The starting design is a nanobody directed at a TnsA endonuclease N-terminal domain-containing protein from Endozoicomonadaceae. Every structure and effect described here comes from computational prediction, and real binding may differ.

Target sequence: MKRRKIGKSRSKRIYGFNSTKSEQHFRVESSLEFDACYHLEFHANISLFQAQPLGYEYKSFGKTAKYTPDFKAIDSHSGQESRLEVKSDKEAESRKFQEIFEHKKAAAEELNTPLDLLTESEIRKEPLLGNLKILYKYRTKSPMDHRHFDIIDLIGAQGPIQIKVLPQMIGLEKKHCYPLIYDLLARGVLIPTSPLEETALNSLSFVRVQS

Starting nanobody: EVQLVESGGGLVQPGGSLRLSCAASGRKSLITALAWFRQAPGQEREFVAGIEVKGGRTLYADSVRGRFTNSRDNSKNTLYLQMNSLRAEDTAVYYCAAKLYARFFSRAELKYSDYWGQGTLVTVSS

This is the structural model for those sequences.
Amino acid sequence: MKRRKIGKSRSKRIYGFNSTKSEQHFRVESSLEFDACYHLEFHANISLFQAQPLGYEYKSFGKTAKYTPDFKAIDSHSGQESRLEVKSDKEAESRKFQEIFEHKKAAAEELNTPLDLLTESEIRKEPLLGNLKILYKYRTKSPMDHRHFDIIDLIGAQGPIQIKVLPQMIGLEKKHCYPLIYDLLARGVLIPTSPLEETALNSLSFVRVQS
Amino acid sequence: EVQLVESGGGLVQPGGSLRLSCAASGRKSLITALAWFRQAPGQEREFVAGIEVKGGRTLYADSVRGRFTNSRDNSKNTLYLQMNSLRAEDTAVYYCAAKLYARFFSRAELKYSDYWGQGTLVTVSS
């Protein structure tokens, strides 16, 4: 009888991310890169981002090496391209990483495509990350309809309103109303009165029209 | 990564003016907003002024509206706070802040800015 092998190396999971703003499906090989996608998707100044962009060469200790950043991002105002590296806090703190990363940054600067670092602490801020995942779940690309505008008009006239009371005020069931409210938050048309960094979004949250 | 260094603080008489500067070193392409906060002795840190990097929208605390102007020099990567008609209650340590990720632009979100300077002291005294 064949002995079952124990202790096989586990491969990293492949994570699929559908980017609405980039109109692309990405595959990334770490949960940290996956979590970074939510920040990039909702970043007000990014029009497009891409996983696994073209790499570039840099000099390290008198030798030429190749490097592929985790993402590239395009500024929505200027069209400026930048590159992003995602790293755990432990790895980002190591002297070896920091020294090499400075060489990578210097080469990126020469190419006029600056390289930035995104750390685990910057990506995994709660409740912010969880809130972005909620907004992503409800985000739509379709044009707003009369129900969206009815909600906007009501909140605009009344000031800040708690999400849980909106279905009754609009005359919609919760299962139809809540997705519209979260979609309006995802579009940036509504804003929560408590920052996404402070409070988890739920039906107790208050929303207002962004002015 | 991003380092924010404030300057321009000092002693000024009531009714006087000062201009604070915040020099940013290092570049972070994901910064969406810049702000000034202040903290008087025995008080909590409070919002003073904010500016959205894209589009240039500005926010001001009610206590400084009309007297303070927040502005930005993109070419020098520098944030400015022009403070006019200074009052004794404007005495505080003034902090520059930078917000890395902002879905919304509000004073409440700017409180959770990702990068902060060390501060510069402003004293308004006769």

With each chain numbered sequentially, the nanobody's CDR1 lies against target Leu84 and the strand from Asp116 to Leu118, while CDR2 reaches a loop at target Ser76 and His77. CDR3 runs across the target's His39, Phe42, His43 and Glu122 and on to the stretch from Ala186 to Glu198. Mutations are always in the nanobody. Each variant is built on and compared with the reference, the best design so far.

With K54S in CDR2, predicted affinity is higher. Lys54 packs against target Asn45 and His77 and hydrogen bonds to Ser76, whereas serine keeps only the Asn45 contact. Nanobody Thr32 also stops packing on target His43. These losses do not explain the gain, though a short polar side chain may be easier to accommodate here than a long, flexible one. This variant becomes the reference.

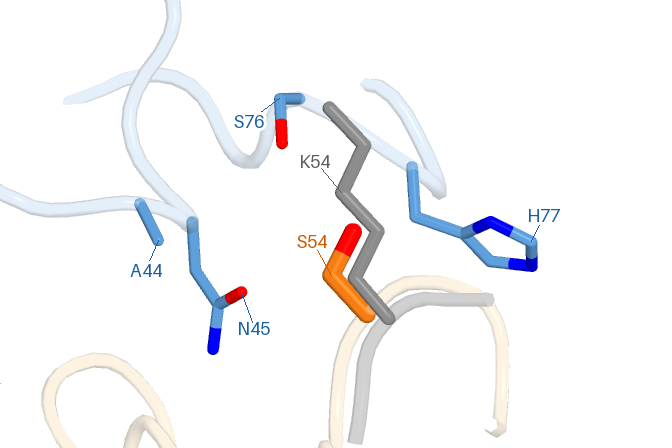
K54S near target Asn45, Ser76 and His77, with the old side chain in gray, the new one in orange and target residues in blue. Throughout, dashed lines are the polar contacts of just the one model drawn; a bond that most other predictions lack is treated as absent in the text.

A108S and Y112D in CDR3 make the modelled interaction much weaker, and no reliable binding pose emerges. In the reference, both residues rest on target Pro195, and Tyr112 also lies against Glu197 and Glu198. Aspartate would replace a broad ring with a negative charge beside these glutamates. Repulsion is a plausible cause, although the serine may contribute too.

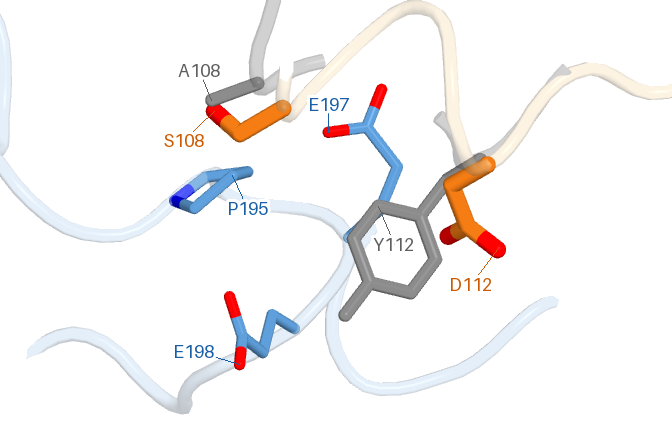
Y112D and A108S laid onto the reference pose, beside target Pro195, Glu197 and Glu198.

Y101F and F104Y together raise computed binding. Without its hydroxyl, ring 101 stays on target His39 and His43 and trades Glu122 for the nonpolar Leu118. Ring 104 keeps its contacts with target Ile191, Pro192 and Leu196, adds Gly188, and can now hydrogen bond to the backbone of Leu185. Either change could account for the gain, and both are carried forward.

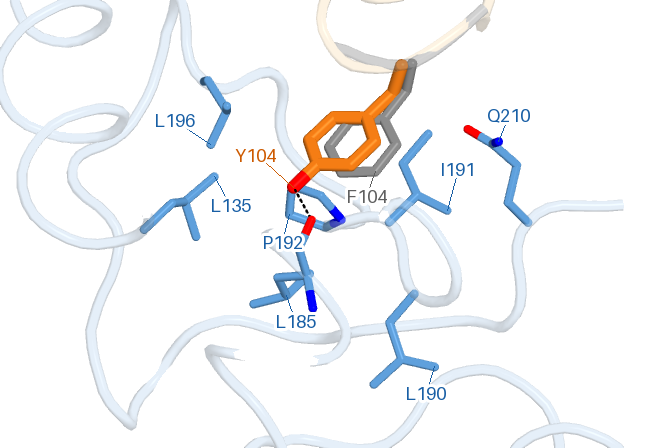
F104Y among target Leu185, Ile191, Pro192 and Leu196.

R103G is computed to be unfavorable. Arg103 packs on target Phe42 and hydrogen bonds to the backbone of Ala186 and Arg187, at the end of a helix, where exposed carbonyls typically welcome a positive group. Glycine can do neither and only grazes Leu196. Nanobody Thr32 and Phe101 also lose contacts, and a new hydrogen bond from Glu109 to the target's Leu196 backbone evidently does not compensate.

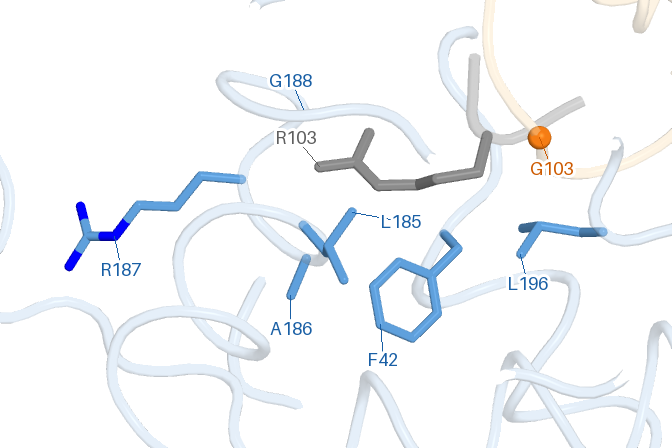
R103G with target Phe42, Ala186, Arg187 and Leu196.

When L100A is combined with S106P, predicted affinity is far lower and the nanobody has no dependable pose. Leu100 ordinarily packs on target Glu122 and bonds to His43 through its backbone, while Ser106 only brushes Ile191 and Arg208. Alanine offers less packing surface, and proline restricts the backbone, so either could unsettle CDR3.

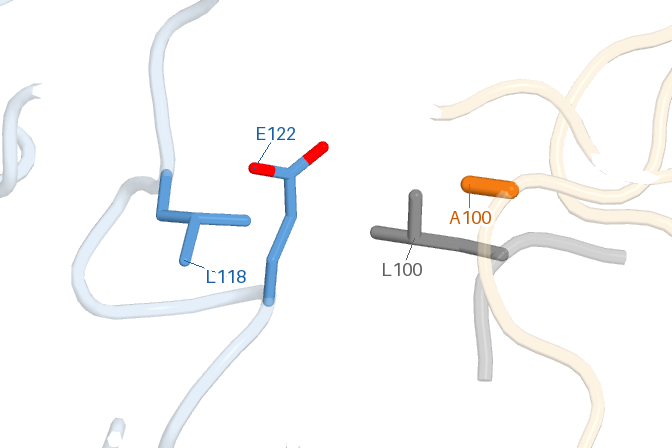
L100A beside target Leu118 and Glu122.

Computed binding drops sharply with S29T and F101P. Thr29 retains the hydrogen bond to target Asp116, and packs on Ser82 and Pro114 in place of the serine's bond to Ser82. Pro101 still meets target His43 but gives up His39 and Leu118. The proline is the likelier culprit, since it both removes a ring and constrains the loop, but the pair does not isolate it.

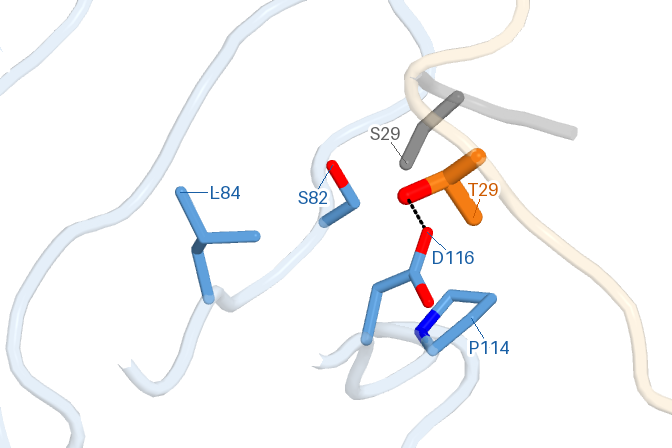
S29T with target Ser82, Pro114 and Asp116.

R57Y and Y104R leave the modelled interaction about as strong as before. Position 57 in CDR2 goes from a glancing contact with target Gln210 to no lasting contact. Arg104 keeps only Ile191 of the tyrosine's partners, and nanobody Ala108 and Glu109 slip off target Pro195. However, nanobody Arg103 shifts a bond from the backbone of target Arg187 to that of Leu185, and Glu52 gains one to Asn45, which may offset the losses. The reference stands.

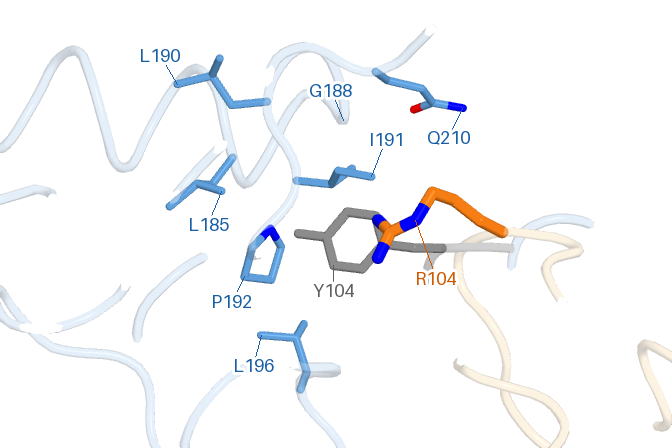
Y104R among target Leu185, Ile191, Pro192 and Leu196.

Y104G with R107E likewise has little effect on predicted affinity. Gly104 gives up all the ring's contacts and merely skims target Ala44, while position 107 holds no steady contact with either charge. Nanobody Arg103 again switches from target Arg187 to Leu185. Despite its extensive packing, Tyr104 thus appears dispensable, perhaps because its neighbor can take over the backbone bond. Neither mutation is kept.

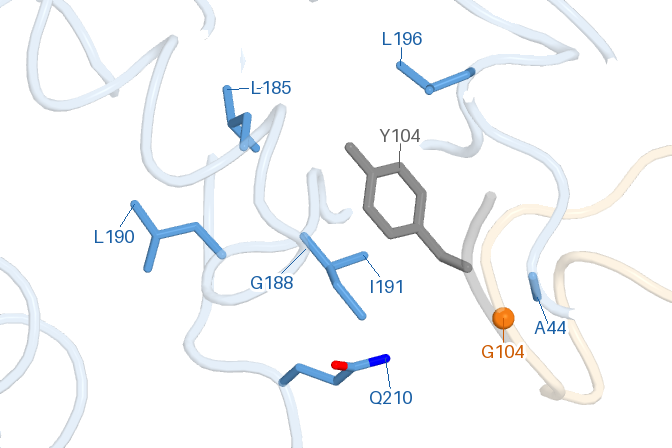
Y104G with target Ala44, Leu185, Ile191 and Leu196.

The pair T32Y and F101L is computed to be roughly neutral. In the reference, Thr32 of CDR1 hydrogen bonds to target His43. Tyrosine instead packs along His43, Ala44 and Asn45, preserving the backbone bond to Asn45. Leu101 holds on to target His39 but loses His43 and Leu118. Added packing at one position may balance the loss at the other, and the reference is unchanged.

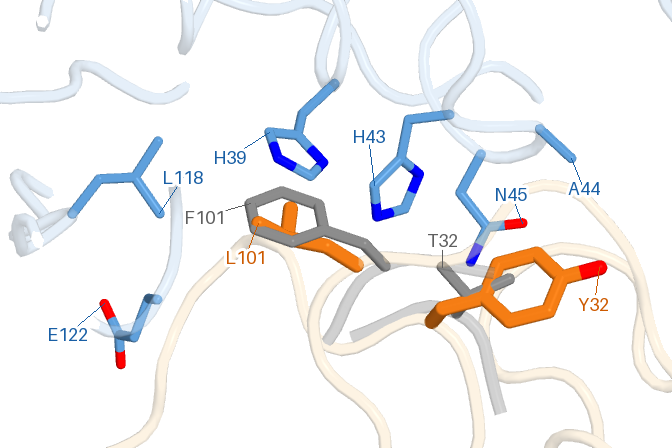
F101L and T32Y around target His39, His43, Ala44 and Asn45.

After D114E, computed binding stays essentially level. Both acids form a salt bridge with target Lys125, whose flexible side chain can presumably adjust to the extra methylene. Nanobody Glu109 loses its packing on target Pro195 at no evident cost. Asp114 is retained.

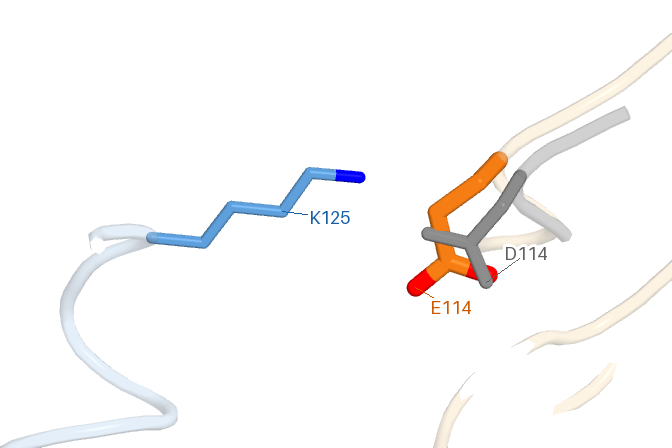
D114E next to target Lys125.

T32Q and F101R prove strongly unfavorable in the computation, leaving no trustworthy pose. Glutamine may be unable to reproduce the short threonine's hydrogen bond to target His43. Arginine would put a charge where Phe101 packs among target His39, His43 and Leu118. Both explanations are tentative, since the mutations come together and their new contacts are unknown.

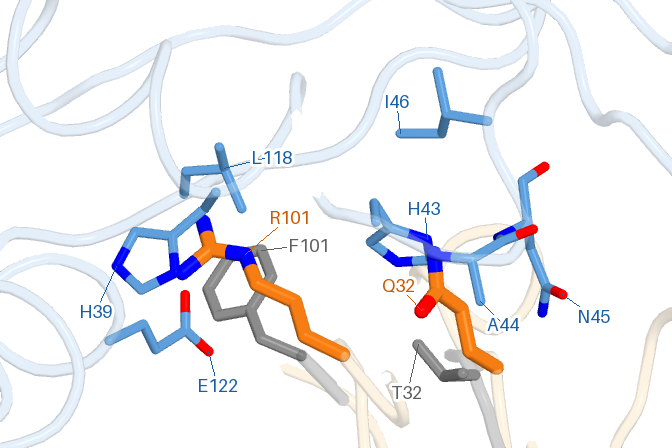
F101R and T32Q laid onto the reference pose, near target His39, His43, Asn45 and Leu118.

The modelled interaction gets much weaker with L30R and L100V. Leu30 sits against target Leu84 and Leu118 and bonds through its backbone to His43, all of which Arg30 exchanges for a hydrogen bond to Ser82. Nearby, nanobody Ser29 loses its bonds to target Ser82 and Asp116. Val100 keeps its backbone bond to target His43 but no longer packs on Glu122. A charge at the hydrophobic patch probably disturbs CDR1, and the shorter valine may add to the cost.

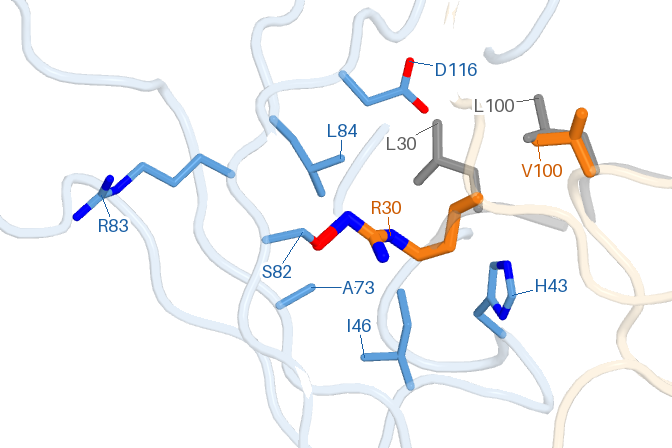
L30R and L100V with target His43, Ser82, Leu84 and Asp116.

K28R and L30I bring higher predicted affinity. Lys28 reaches target Glu122 in the starting design but has no stable partner in the current reference. Arginine, with its broad guanidinium group, forms salt bridges to target Asp116 and Glu122 and a hydrogen bond to the Leu117 backbone. Ile30 preserves the packing on Leu84 and Leu118 and adds a backbone bond to Asp116. The arginine's network is an attractive explanation, though the credit cannot be divided. Both mutations enter the reference.

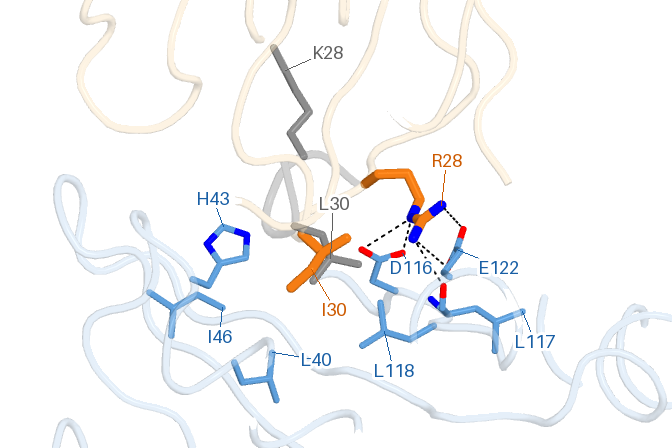
L30I and K28R with target His43, Asp116, Leu117, Leu118 and Glu122.

S106Q and E109V barely move computed binding. Gln106 makes only fleeting contact with target Ile191, Pro192 and Arg208, and Val109 rests on Pro195 as the glutamate does. In CDR1, Ile30 gains packing on target Ile46 but loses its backbone bonds. Neither mutated position seems very demanding, and the variant is set aside.

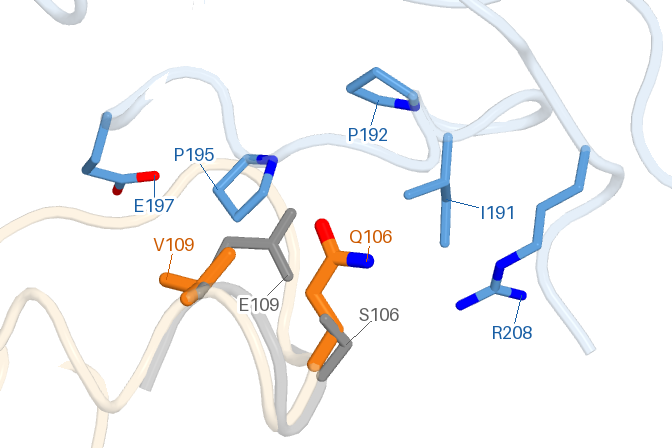
E109V and S106Q near target Ile191, Pro192, Pro195 and Arg208.

With R103Y, the modelled interaction gets weaker. The tyrosine keeps target Phe42, packs on Leu128, Leu132 and Leu196, and hydrogen bonds to His39, but it forfeits the arginine's bonds to the Ala186 and Arg187 backbone. Contacts elsewhere shift in both directions. Glycine and tyrosine both lack those bonds and both fare worse, suggesting that added hydrophobic packing is a poor substitute for them.

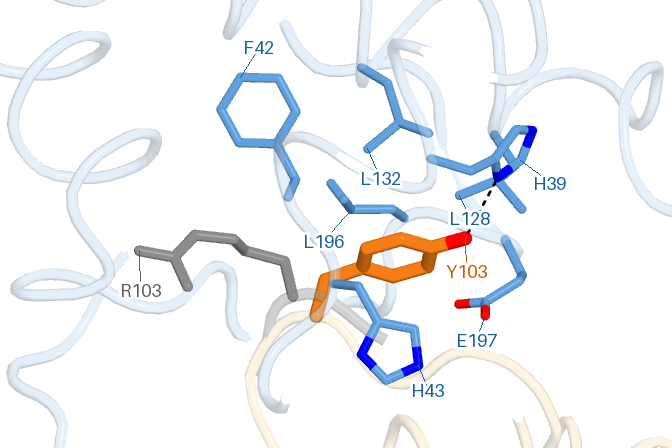
R103Y among target His39, Phe42, Leu128, Leu132 and Leu196.

For I30Y with K99R, predicted affinity is much lower. Tyr30 reaches target Ile46, Ala73 and Ser82 and stays on Leu84, but loses Leu118 and the backbone bond to Asp116. Arg99 maintains the salt bridge to target Glu197 without the lysine's packing. Nanobody Thr32 and Ser54 also lose contacts, so the bulky ring may be displacing the surrounding loops, although a cost from Arg99 cannot be excluded.

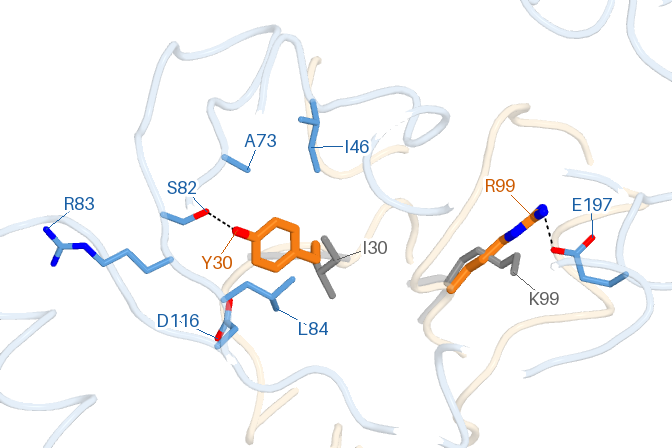
I30Y and K99R with target Ile46, Ser82, Leu84, Asp116 and Glu197.

The best design overall carries K28R, L30I, K54S, Y101F and F104Y. Its computed binding is far stronger than that of the starting nanobody, and its interface is predicted with confidence.

Final nanobody: EVQLVESGGGLVQPGGSLRLSCAASGRRSIITALAWFRQAPGQEREFVAGIEVSGGRTLYADSVRGRFTNSRDNSKNTLYLQMNSLRAEDTAVYYCAAKLFARYFSRAELKYSDYWGQGTLVTVSS

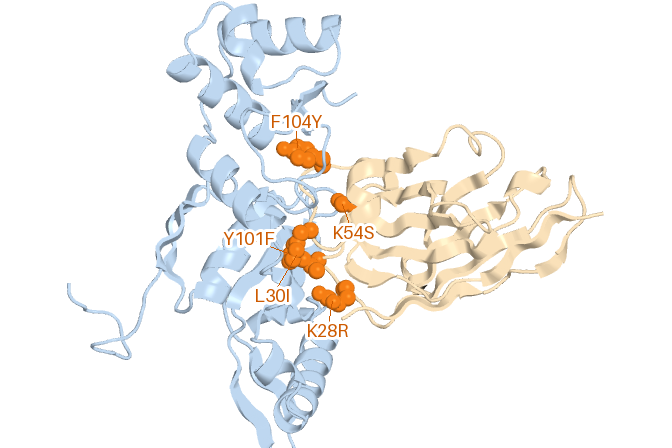
The final complex, with the target in pale blue, the nanobody in pale orange and side chains that differ from the start as orange spheres.

Against this target, the predictions favor a CDR1 that matches the strand around target Asp116. This means arginine at nanobody position 28 for Asp116 and Glu122, serine at 29 for hydrogen bonding, and a medium aliphatic side chain at 30 for Leu84 and Leu118. In CDR2, serine is preferred to lysine at 54.

In CDR3, the clearest preference is for Arg103, which bonds to the target backbone at Ala186 and Arg187. Evidence from paired mutations also supports leucine at 100, a hydrophobic side chain at 101 against target His39, and Tyr112 beside target Pro195, Glu197 and Glu198. Lys99 and an acid at 114 complement the target's Glu197 and Lys125. Positions 57, 104, 107 and 109 appear more forgiving.

The changes to avoid, each seen in an unfavorable pair, are a charged or bulky residue at 30, a smaller one at 100, proline or arginine at 101, and an acid at 112. Overall, the predictions favor side chains that fit the local size and charge while preserving hydrogen bonds to the target backbone, and extra packing alone does not reliably help.